User: What is the target?

Advisor: It is a lipoprotein SmpA/OmlA domain-containing protein from Aquitalea, possibly just one domain of it.

User: Here are the sequences, with a nanobody as the binder.

Target: MKILLPALAGLLLSSLLQADPLPFEQFMHLHRDMSASELQQIAGKPDYVRKDPSGNGDTELYWLGDIDLPYTTVITLHQGQISQIQRSKRL

Starting nanobody: QVQLVESGGGLVQPGGSLRLSCAASGFTVYEGALYWVRQAPGKGPEWLSHMRRGTDITKYTDSVKGRFTISRDNAKNTLYLQMNSLKPDDTAVYYCVAIISGDEVAEYWGQGTQVTVSS

Predicted complex (target, then binder):
């Protein structure tokens, strides 16, 4: 997992290895054609990664919600760039 | 194949306690995002508690915070809901719900167990 060390130095402990719900403020910065590395800088680690679920070389990334922020965000990457952004209440 | 089976529901007096169990098969509970959800007569589903996948981090809705406790036993592959200080308003069917990644990322529900709180 790639970590932005200066911003996460105090968080390199145990907790930064786990995905968190994606807040609306961070979600608003996402757009099509954004690179995977930019996505990771904004959104951090996803809960699940599904490689090539449709057989077309895409990758699906999932940020699950919780009780306090009940929205799941699914980002599809095509050729290393965001091709689809979906966000819904619950899964 | 994924399956969730709730048990431990029943009739209890106000102020009483119950422990619900959710036996899981087809996945490891540690790998799942785990929830308890209830549905009272004439109401929509209320998502009560969450245990974040791969952690012991828990969250609760305000109506049950301090009275209900979600826990997980990885060795028994079972999720629990300890319910204390039960009130008539807690009467509902209680479901465990898991979100897991397999052939697809999907939400799985048990059949539910009835909890009735009445004097």
């Amino acid at each position: 997992m790639k970590i932005l060390l200066p911003a996460l130095a105090g968080l390199l402990l145990s907790s930064l290895l786990q995905a968190d719900p994606l807040p609306f403020e961070q979600f608003m910065h996402l757009h099509r054609d954004m690179s995977a590395s930019e996505l990771q800088q904004i959104a951090g680690k996803p809960d699940y990664v599904r490689k090539d679920p449709s057989g077309n070389g895409d990758t699906e990334l999932y940020w699950l919600g919780d009780i306090d922020l009940p929205y799941t965000t699914v980002i599809t990457l095509h050729q290393g760039q965001i091709s689809q952004i979906q966000r819904s209440k619950r899964l | 194949q994924v399956q969730l089976v709730e048990s431990g529901g029943g009739l209890v007096q106000p102020g009483g306690s119950l422990r619900l169990s959710c036996a899981a098969s087809g996945f490891t509970v540690y790998e799942g995002a785990l929830y308890w959800v209830r549905q009272a007569p004439g109401k929509g589903p209320e998502w009560l508690s969450h245990m974040r996948r791969g952690t012991d981090i828990t969250k609760y809705t305000d109506s049950v915070k301090g009275r209900f406790t979600i826990s997980r036993d990885n060795a028994k592959n079972t999720l629990y809901l300890q319910m204390n200080s039960l009130k008539p308003d807690d009467t509902a069917v209680y479901y465990c719900v898991a979100i897991i990644s397999g052939d697809e990322v999907a939400e799985y529900w048990g059949q539910g167990t009835q909890v009735t709180v009445s004097s």

Where is the site?

Advisor: It spans the target's strand residues Asp47 to Arg50 and Tyr62, and its loop residues Gln18 to Pro21, Leu64 to Asp68, Arg90 and Leu91. Numbering is sequential along each chain, not by an antibody scheme. The structures and binding effects described here are predictions, not measurements.

User: What happens with Arg52Tyr and Arg53Tyr in the nanobody's CDR2?

Advisor: The variant is predicted to bind far more weakly than the starting design, our incumbent. Arg52 forms salt bridges with target Asp20 and Asp66, while Arg53 hydrogen-bonds to target Asp47 and Tyr48. The tyrosine variant has no reliable placement, perhaps because it loses positive charge facing acidic residues.

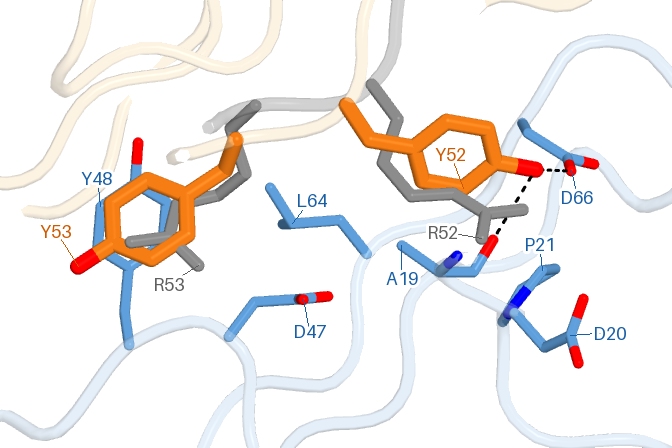
Arg52Tyr and Arg53Tyr near target Asp20, Asp47, Tyr48 and Asp66, with old side chains gray, new ones orange and target residues blue. These views use one predicted model apiece and draw its polar contacts as dashes; the text follows the consensus of the predictions, so the two can differ.

User: And Arg53Leu with Asp103Glu?

Advisor: The modelled interaction gets much weaker. Leucine cannot make Arg53's side-chain hydrogen bonds, and Asp103's backbone normally bonds to target Arg50. The variant's position is uncertain, so neither substitution can be singled out.

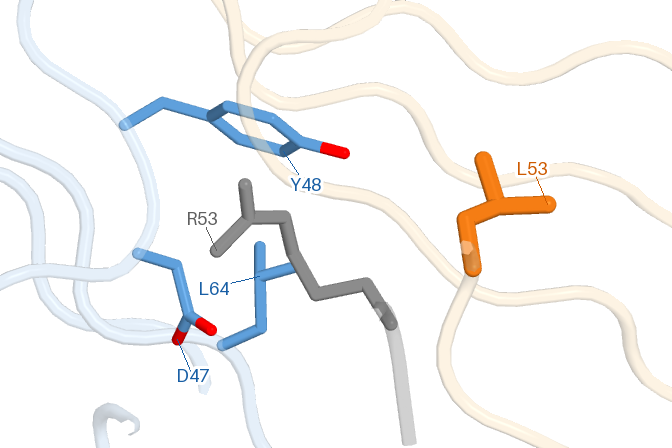
Arg53Leu overlaid on the earlier pose, near target Asp47, Tyr48 and Leu64.

User: What about Ile100Val and Ser101Met in CDR3?

Advisor: This pair is predicted to bind better and becomes the incumbent. Val100 has no steady contact, but Met101 extends serine's contact with target Tyr48 to Tyr62 and Leu64. That hydrophobic packing may outweigh the hydrogen bonds to Tyr48 lost elsewhere.

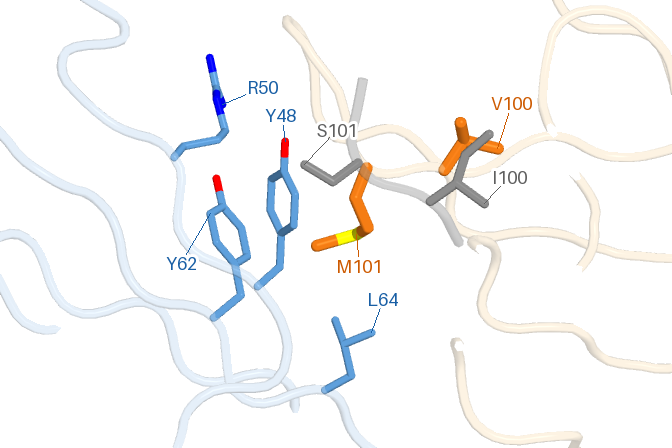
Ser101Met and Ile100Val near target Tyr48, Tyr62 and Leu64.

User: Lys59His and Val105Tyr?

Advisor: They are predicted to bind far worse, with no dependable pose. Shorter, mostly neutral histidine is unlikely to keep Lys59's salt bridges to target Asp66 and Asp68. Tyrosine may also crowd Val105's place against target Tyr48, Tyr62 and Leu91.

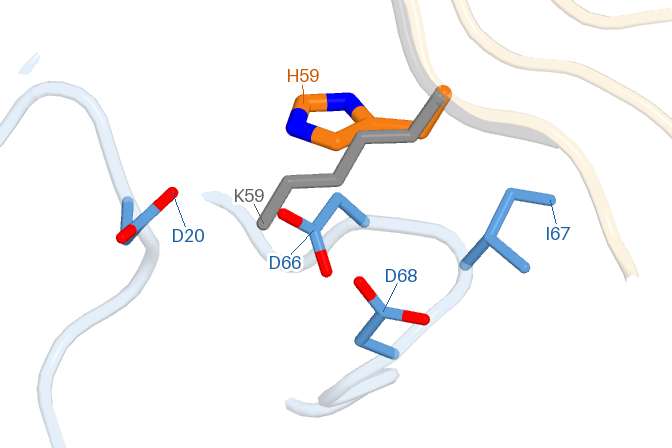
Lys59His overlaid on the earlier pose, near target Asp66, Ile67 and Asp68.

User: How do Arg53Thr and Glu104Lys fare?

Advisor: Predicted binding is about the same, so the incumbent stays. Thr53 rests against target Asp47 instead of hydrogen-bonding to its backbone, and residue 104 only grazes target Arg50 either way. Arg53 thus seems replaceable, at least in this pairing.

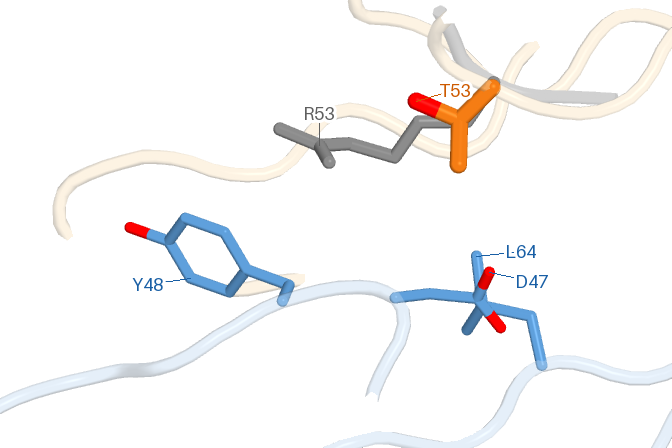
Arg53Thr near target Asp47, Tyr48 and Leu64.

User: Ile57Thr with Met101Gly?

Advisor: The modelled interaction is essentially unchanged. Thr57 loses a faint contact with target Ala19, and Gly101 trades methionine's packing for a backbone hydrogen bond to target Tyr48. The pose shifts and binder Glu31 and Arg53 regain bonds to Tyr48, which may compensate.

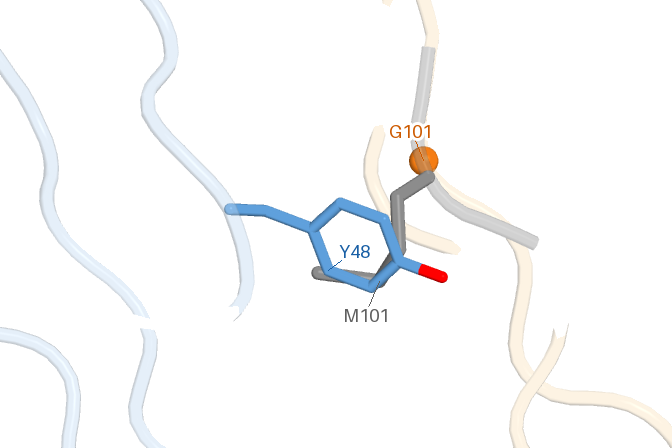
Met101Gly near target Tyr48, with the old binder overlaid on the new pose.

User: What do Tyr35Leu and Arg53Ser do?

Advisor: Predicted binding becomes much weaker. Tyr35, in CDR1, hydrogen-bonds to the backbone of target Gly65 and lies against Ile67, and leucine does neither. Ser53 loses the bond to target Asp47, but so does the tolerated threonine, making Tyr35's loss the likelier cause.

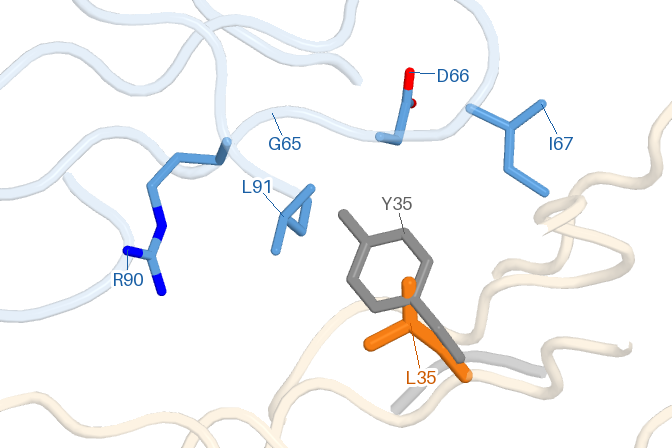
Tyr35Leu near target Gly65, Ile67 and Leu91.

User: Lys59Glu with Ala106Arg?

Advisor: This variant is predicted to bind far worse and has no clear placement. Ala106 only brushes target Leu91, whereas glutamate replaces Lys59's salt bridges with a charge likely to repel target Asp66 and Asp68.

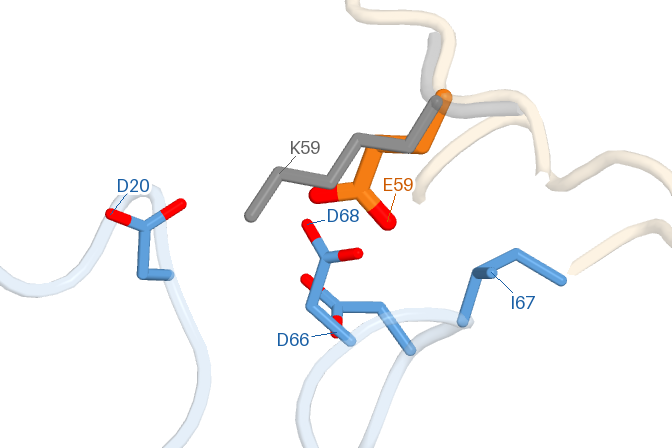
Lys59Glu overlaid on the earlier pose, near target Asp66, Ile67 and Asp68.

User: Arg52Asn and Met101Tyr?

Advisor: The modelled interaction weakens sharply, leaving the pose uncertain. In the incumbent, Arg52 touches target Ala19 and Asp20 and pairs with Asp47. Asparagine lacks its reach and charge, and tyrosine may fit methionine's place poorly.

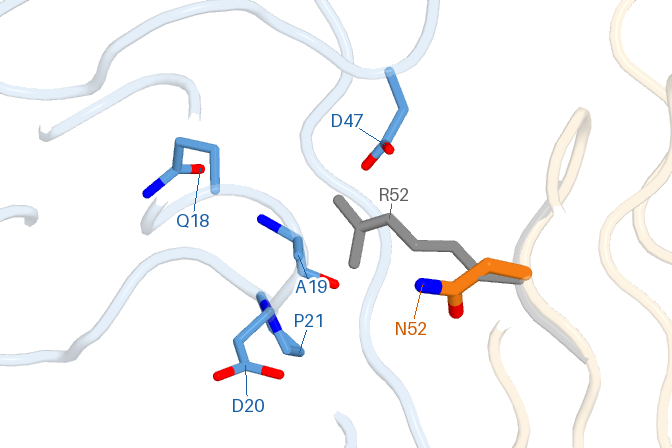
Arg52Asn overlaid on the earlier pose, near target Ala19, Asp20 and Asp47.

User: How about Asp56Asn and Ala106Leu?

Advisor: Predicted binding hardly moves. Residue 56 has no steady target contact in either form, and leucine, like alanine, only skims target Leu91. Both positions appear peripheral.

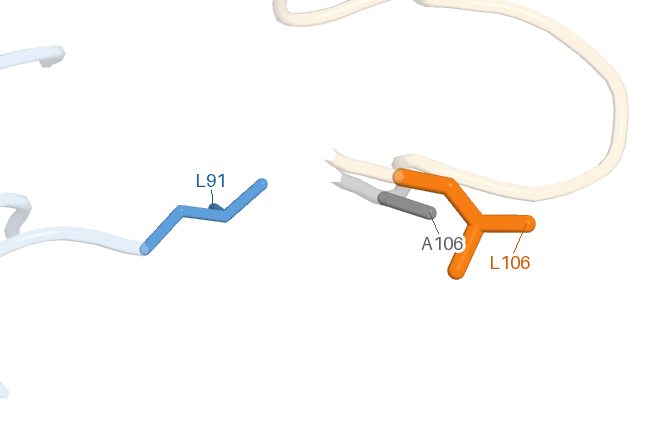
Ala106Leu near target Leu91.

User: Tyr35Thr with Lys59Ile?

Advisor: Together they are predicted to bind much more weakly, and no trustworthy pose emerges. Threonine is probably too short to reach target Gly65 as Tyr35 does, and isoleucine cannot replace Lys59's salt bridges to the same loop.

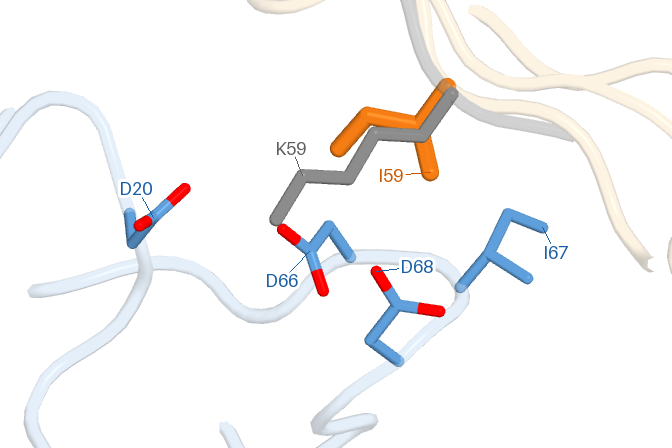
Lys59Ile overlaid on the earlier pose, near target Asp66, Ile67 and Asp68.

User: Gly102Gln and Asp103Asn?

Advisor: The modelled interaction stays about level. Residue 102 loses its backbone hydrogen bond to target Tyr48, but Asn103 gains one while keeping the bond to target Arg50. Backbone bonding may explain why these side chains can vary.

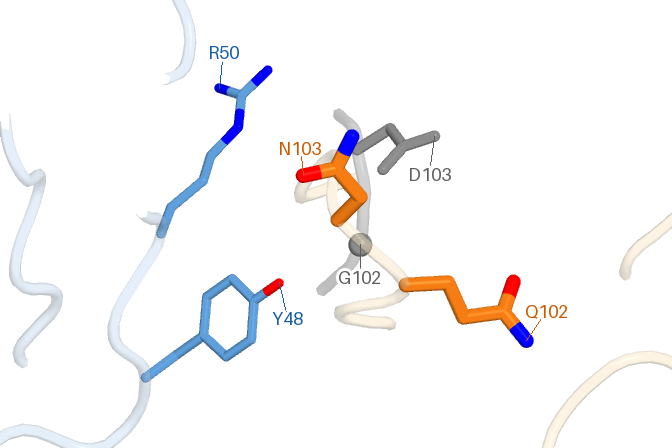
Asp103Asn and Gly102Gln near target Tyr48 and Arg50.

User: What follows from Asp103Pro and Ala106Trp?

Advisor: The variant is predicted to bind worse. Pro103 keeps the backbone bond to target Arg50 and Trp106 still only grazes target Leu91, so the contacts do not explain the decline.

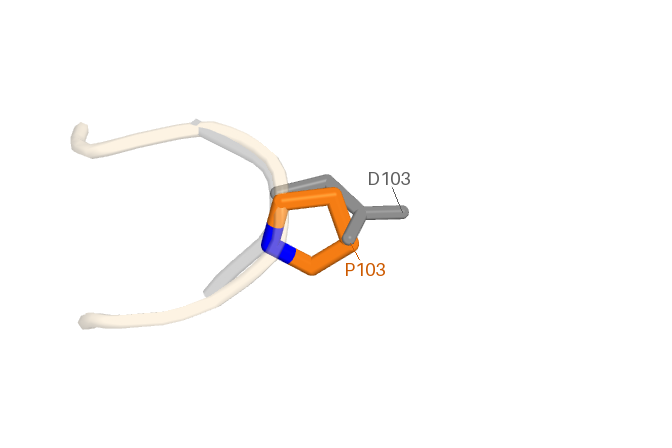
Asp103Pro, with no target residue close enough to be drawn.

User: Ile99Val and Gly102Leu?

Advisor: This variant is predicted to bind more tightly and becomes the incumbent. Residue 99 exchanges contact with target Leu91 for Leu64 and gains a backbone hydrogen bond to Tyr48, while Leu102 loses glycine's bond to Tyr48. Binder Glu31 also bonds to Tyr48 again, and Arg52 and Arg53 gain salt bridges to target Asp66 and Asp47, respectively. The pair may seat the whole interface better.

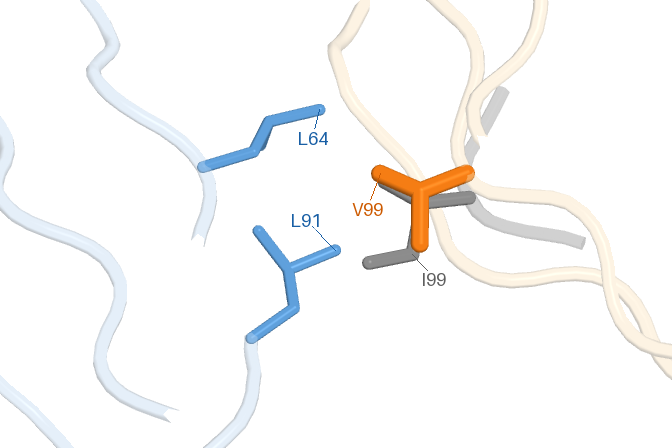
Ile99Val near target Leu64 and Leu91.

User: Glu31Asp with Gly32Ala?

Advisor: The modelled interaction gets weaker. Glu31's backbone bond and Gly32's light contact with target Tyr48 disappear, as do both newly gained salt bridges. Small changes in CDR1 may disturb how CDR2 sits.

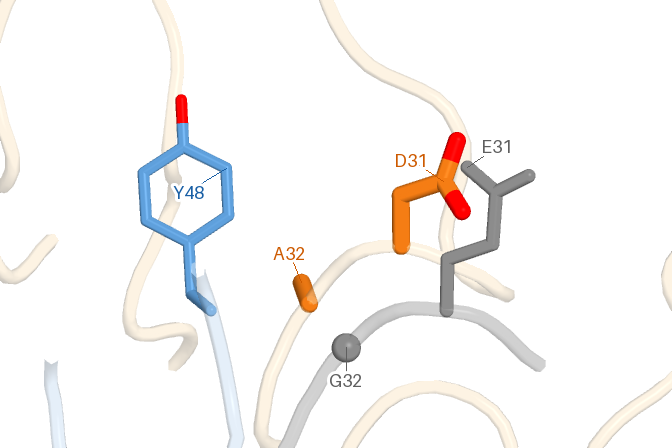
Glu31Asp and Gly32Ala near target Tyr48.

User: Arg52Leu and Asp103Ser?

Advisor: They are predicted to bind far worse. Ser103 preserves the backbone bond to target Arg50, but Leu52 gives up the salt bridges to target Asp20 and Asp66 and merely brushes Ala19. Losing the arginine is the likelier cause.

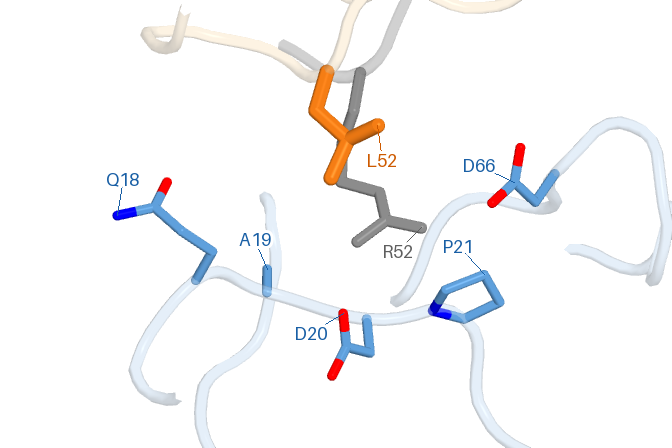
Arg52Leu near target Ala19, Asp20 and Asp66.

User: Ala33Val with Val100Ile?

Advisor: Predicted binding is weaker. Val33 meets target Leu64 more fully than alanine does, and residue 100 stays at the fringe of target Tyr48. However, binder Arg53 loses its salt bridge to target Asp47, perhaps because the added bulk displaces it.

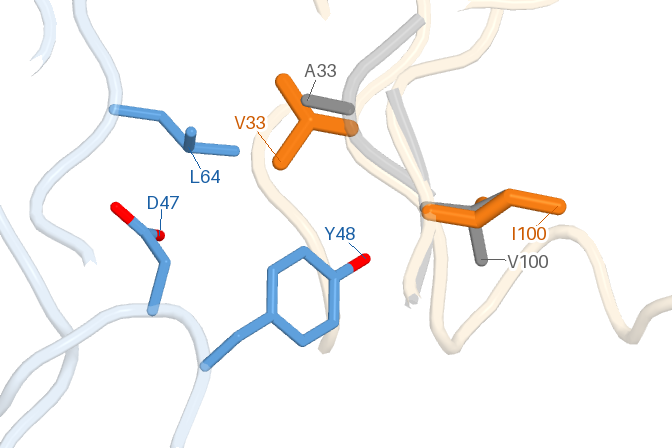
Ala33Val and Val100Ile near target Asp47, Tyr48 and Leu64.

User: Tyr35Ser and Lys59Ala?

Advisor: The modelled interaction becomes far weaker. Ser35 loses tyrosine's hold on target Gly65 and Ile67, and Ala59 still touches Ile67 but forms no salt bridges. The short side chains apparently cannot secure this loop.

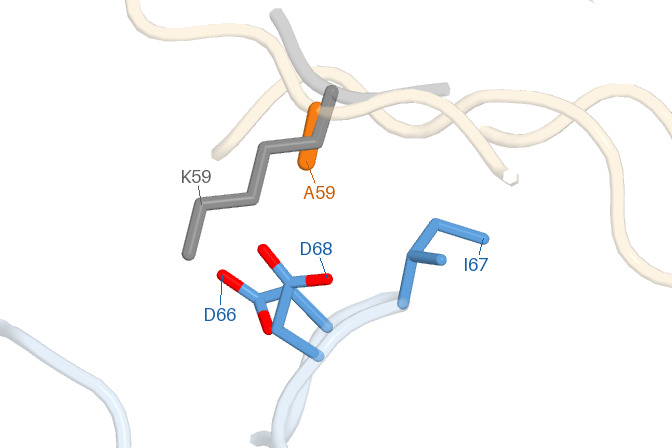
Lys59Ala near target Asp66, Ile67 and Asp68.

User: Gly32Ala with Ala33Pro?

Advisor: This pair is predicted to bind much worse. Both positions lose their faint contact with target Tyr48, while binder Tyr35 loses contact with target Ile67 and binder Arg53 its salt bridge to Asp47. Restricting the CDR1 backbone may misalign these residues.

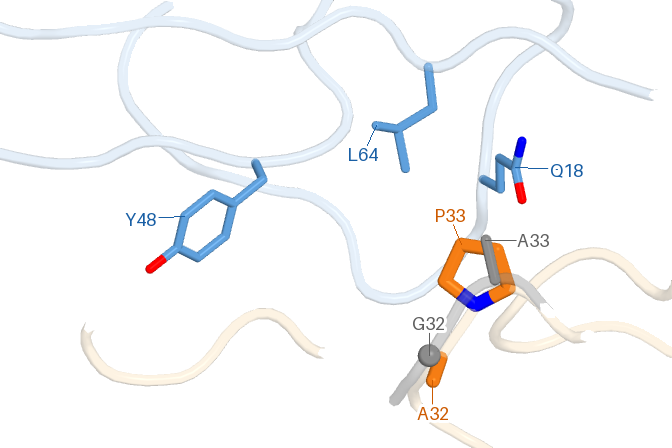
Ala33Pro and Gly32Ala near target Gln18, Tyr48 and Leu64.

User: Which design is best overall?

Advisor: It is the incumbent carrying Ile99Val, Ile100Val, Ser101Met and Gly102Leu. It is predicted to bind better than the start, with moderate confidence in the interface, where Met101 now lies against target Tyr48, Val49 and Arg50.

Final nanobody: QVQLVESGGGLVQPGGSLRLSCAASGFTVYEGALYWVRQAPGKGPEWLSHMRRGTDITKYTDSVKGRFTISRDNAKNTLYLQMNSLKPDDTAVYYCVAVVMLDEVAEYWGQGTQVTVSS

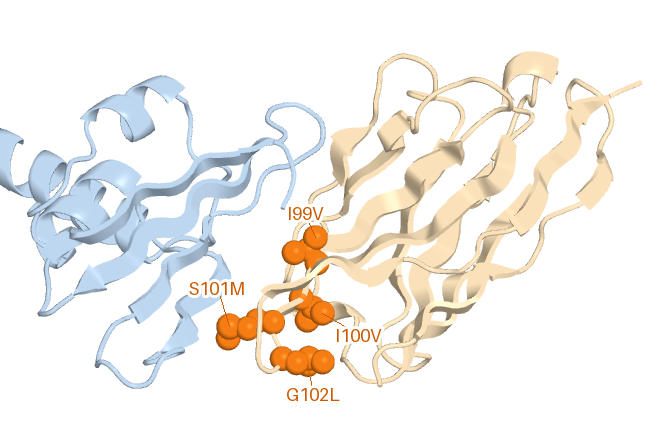
The final complex, with the target pale blue, the binder pale orange and side chains that differ from the start as orange spheres.

User: What does this target want from a binder?

Advisor: The predictions favor long, positive side chains facing its acidic loops: binder Arg52 for Asp20 and Asp66, and binder Lys59 for Asp66 and Asp68. They also favor binder Tyr35, which reaches target Gly65 and Ile67. Every variant replacing any of these is predicted to bind far worse, though each carries a second substitution.

Around target Tyr48, Arg50, Tyr62, Leu64 and Leu91, they favor backbone hydrogen bonds and modest hydrophobic side chains, as binder Val99, Met101 and Val105 provide, although glycine at 101 is tolerated in one pairing. Binder positions 56, 57 and 104 appear permissive, and 53 and 103 accept some replacements. The predictions argue against removing the positive charge at 52 or 59, shrinking Tyr35, or adding bulk or rigidity at binder Gly32 and Ala33.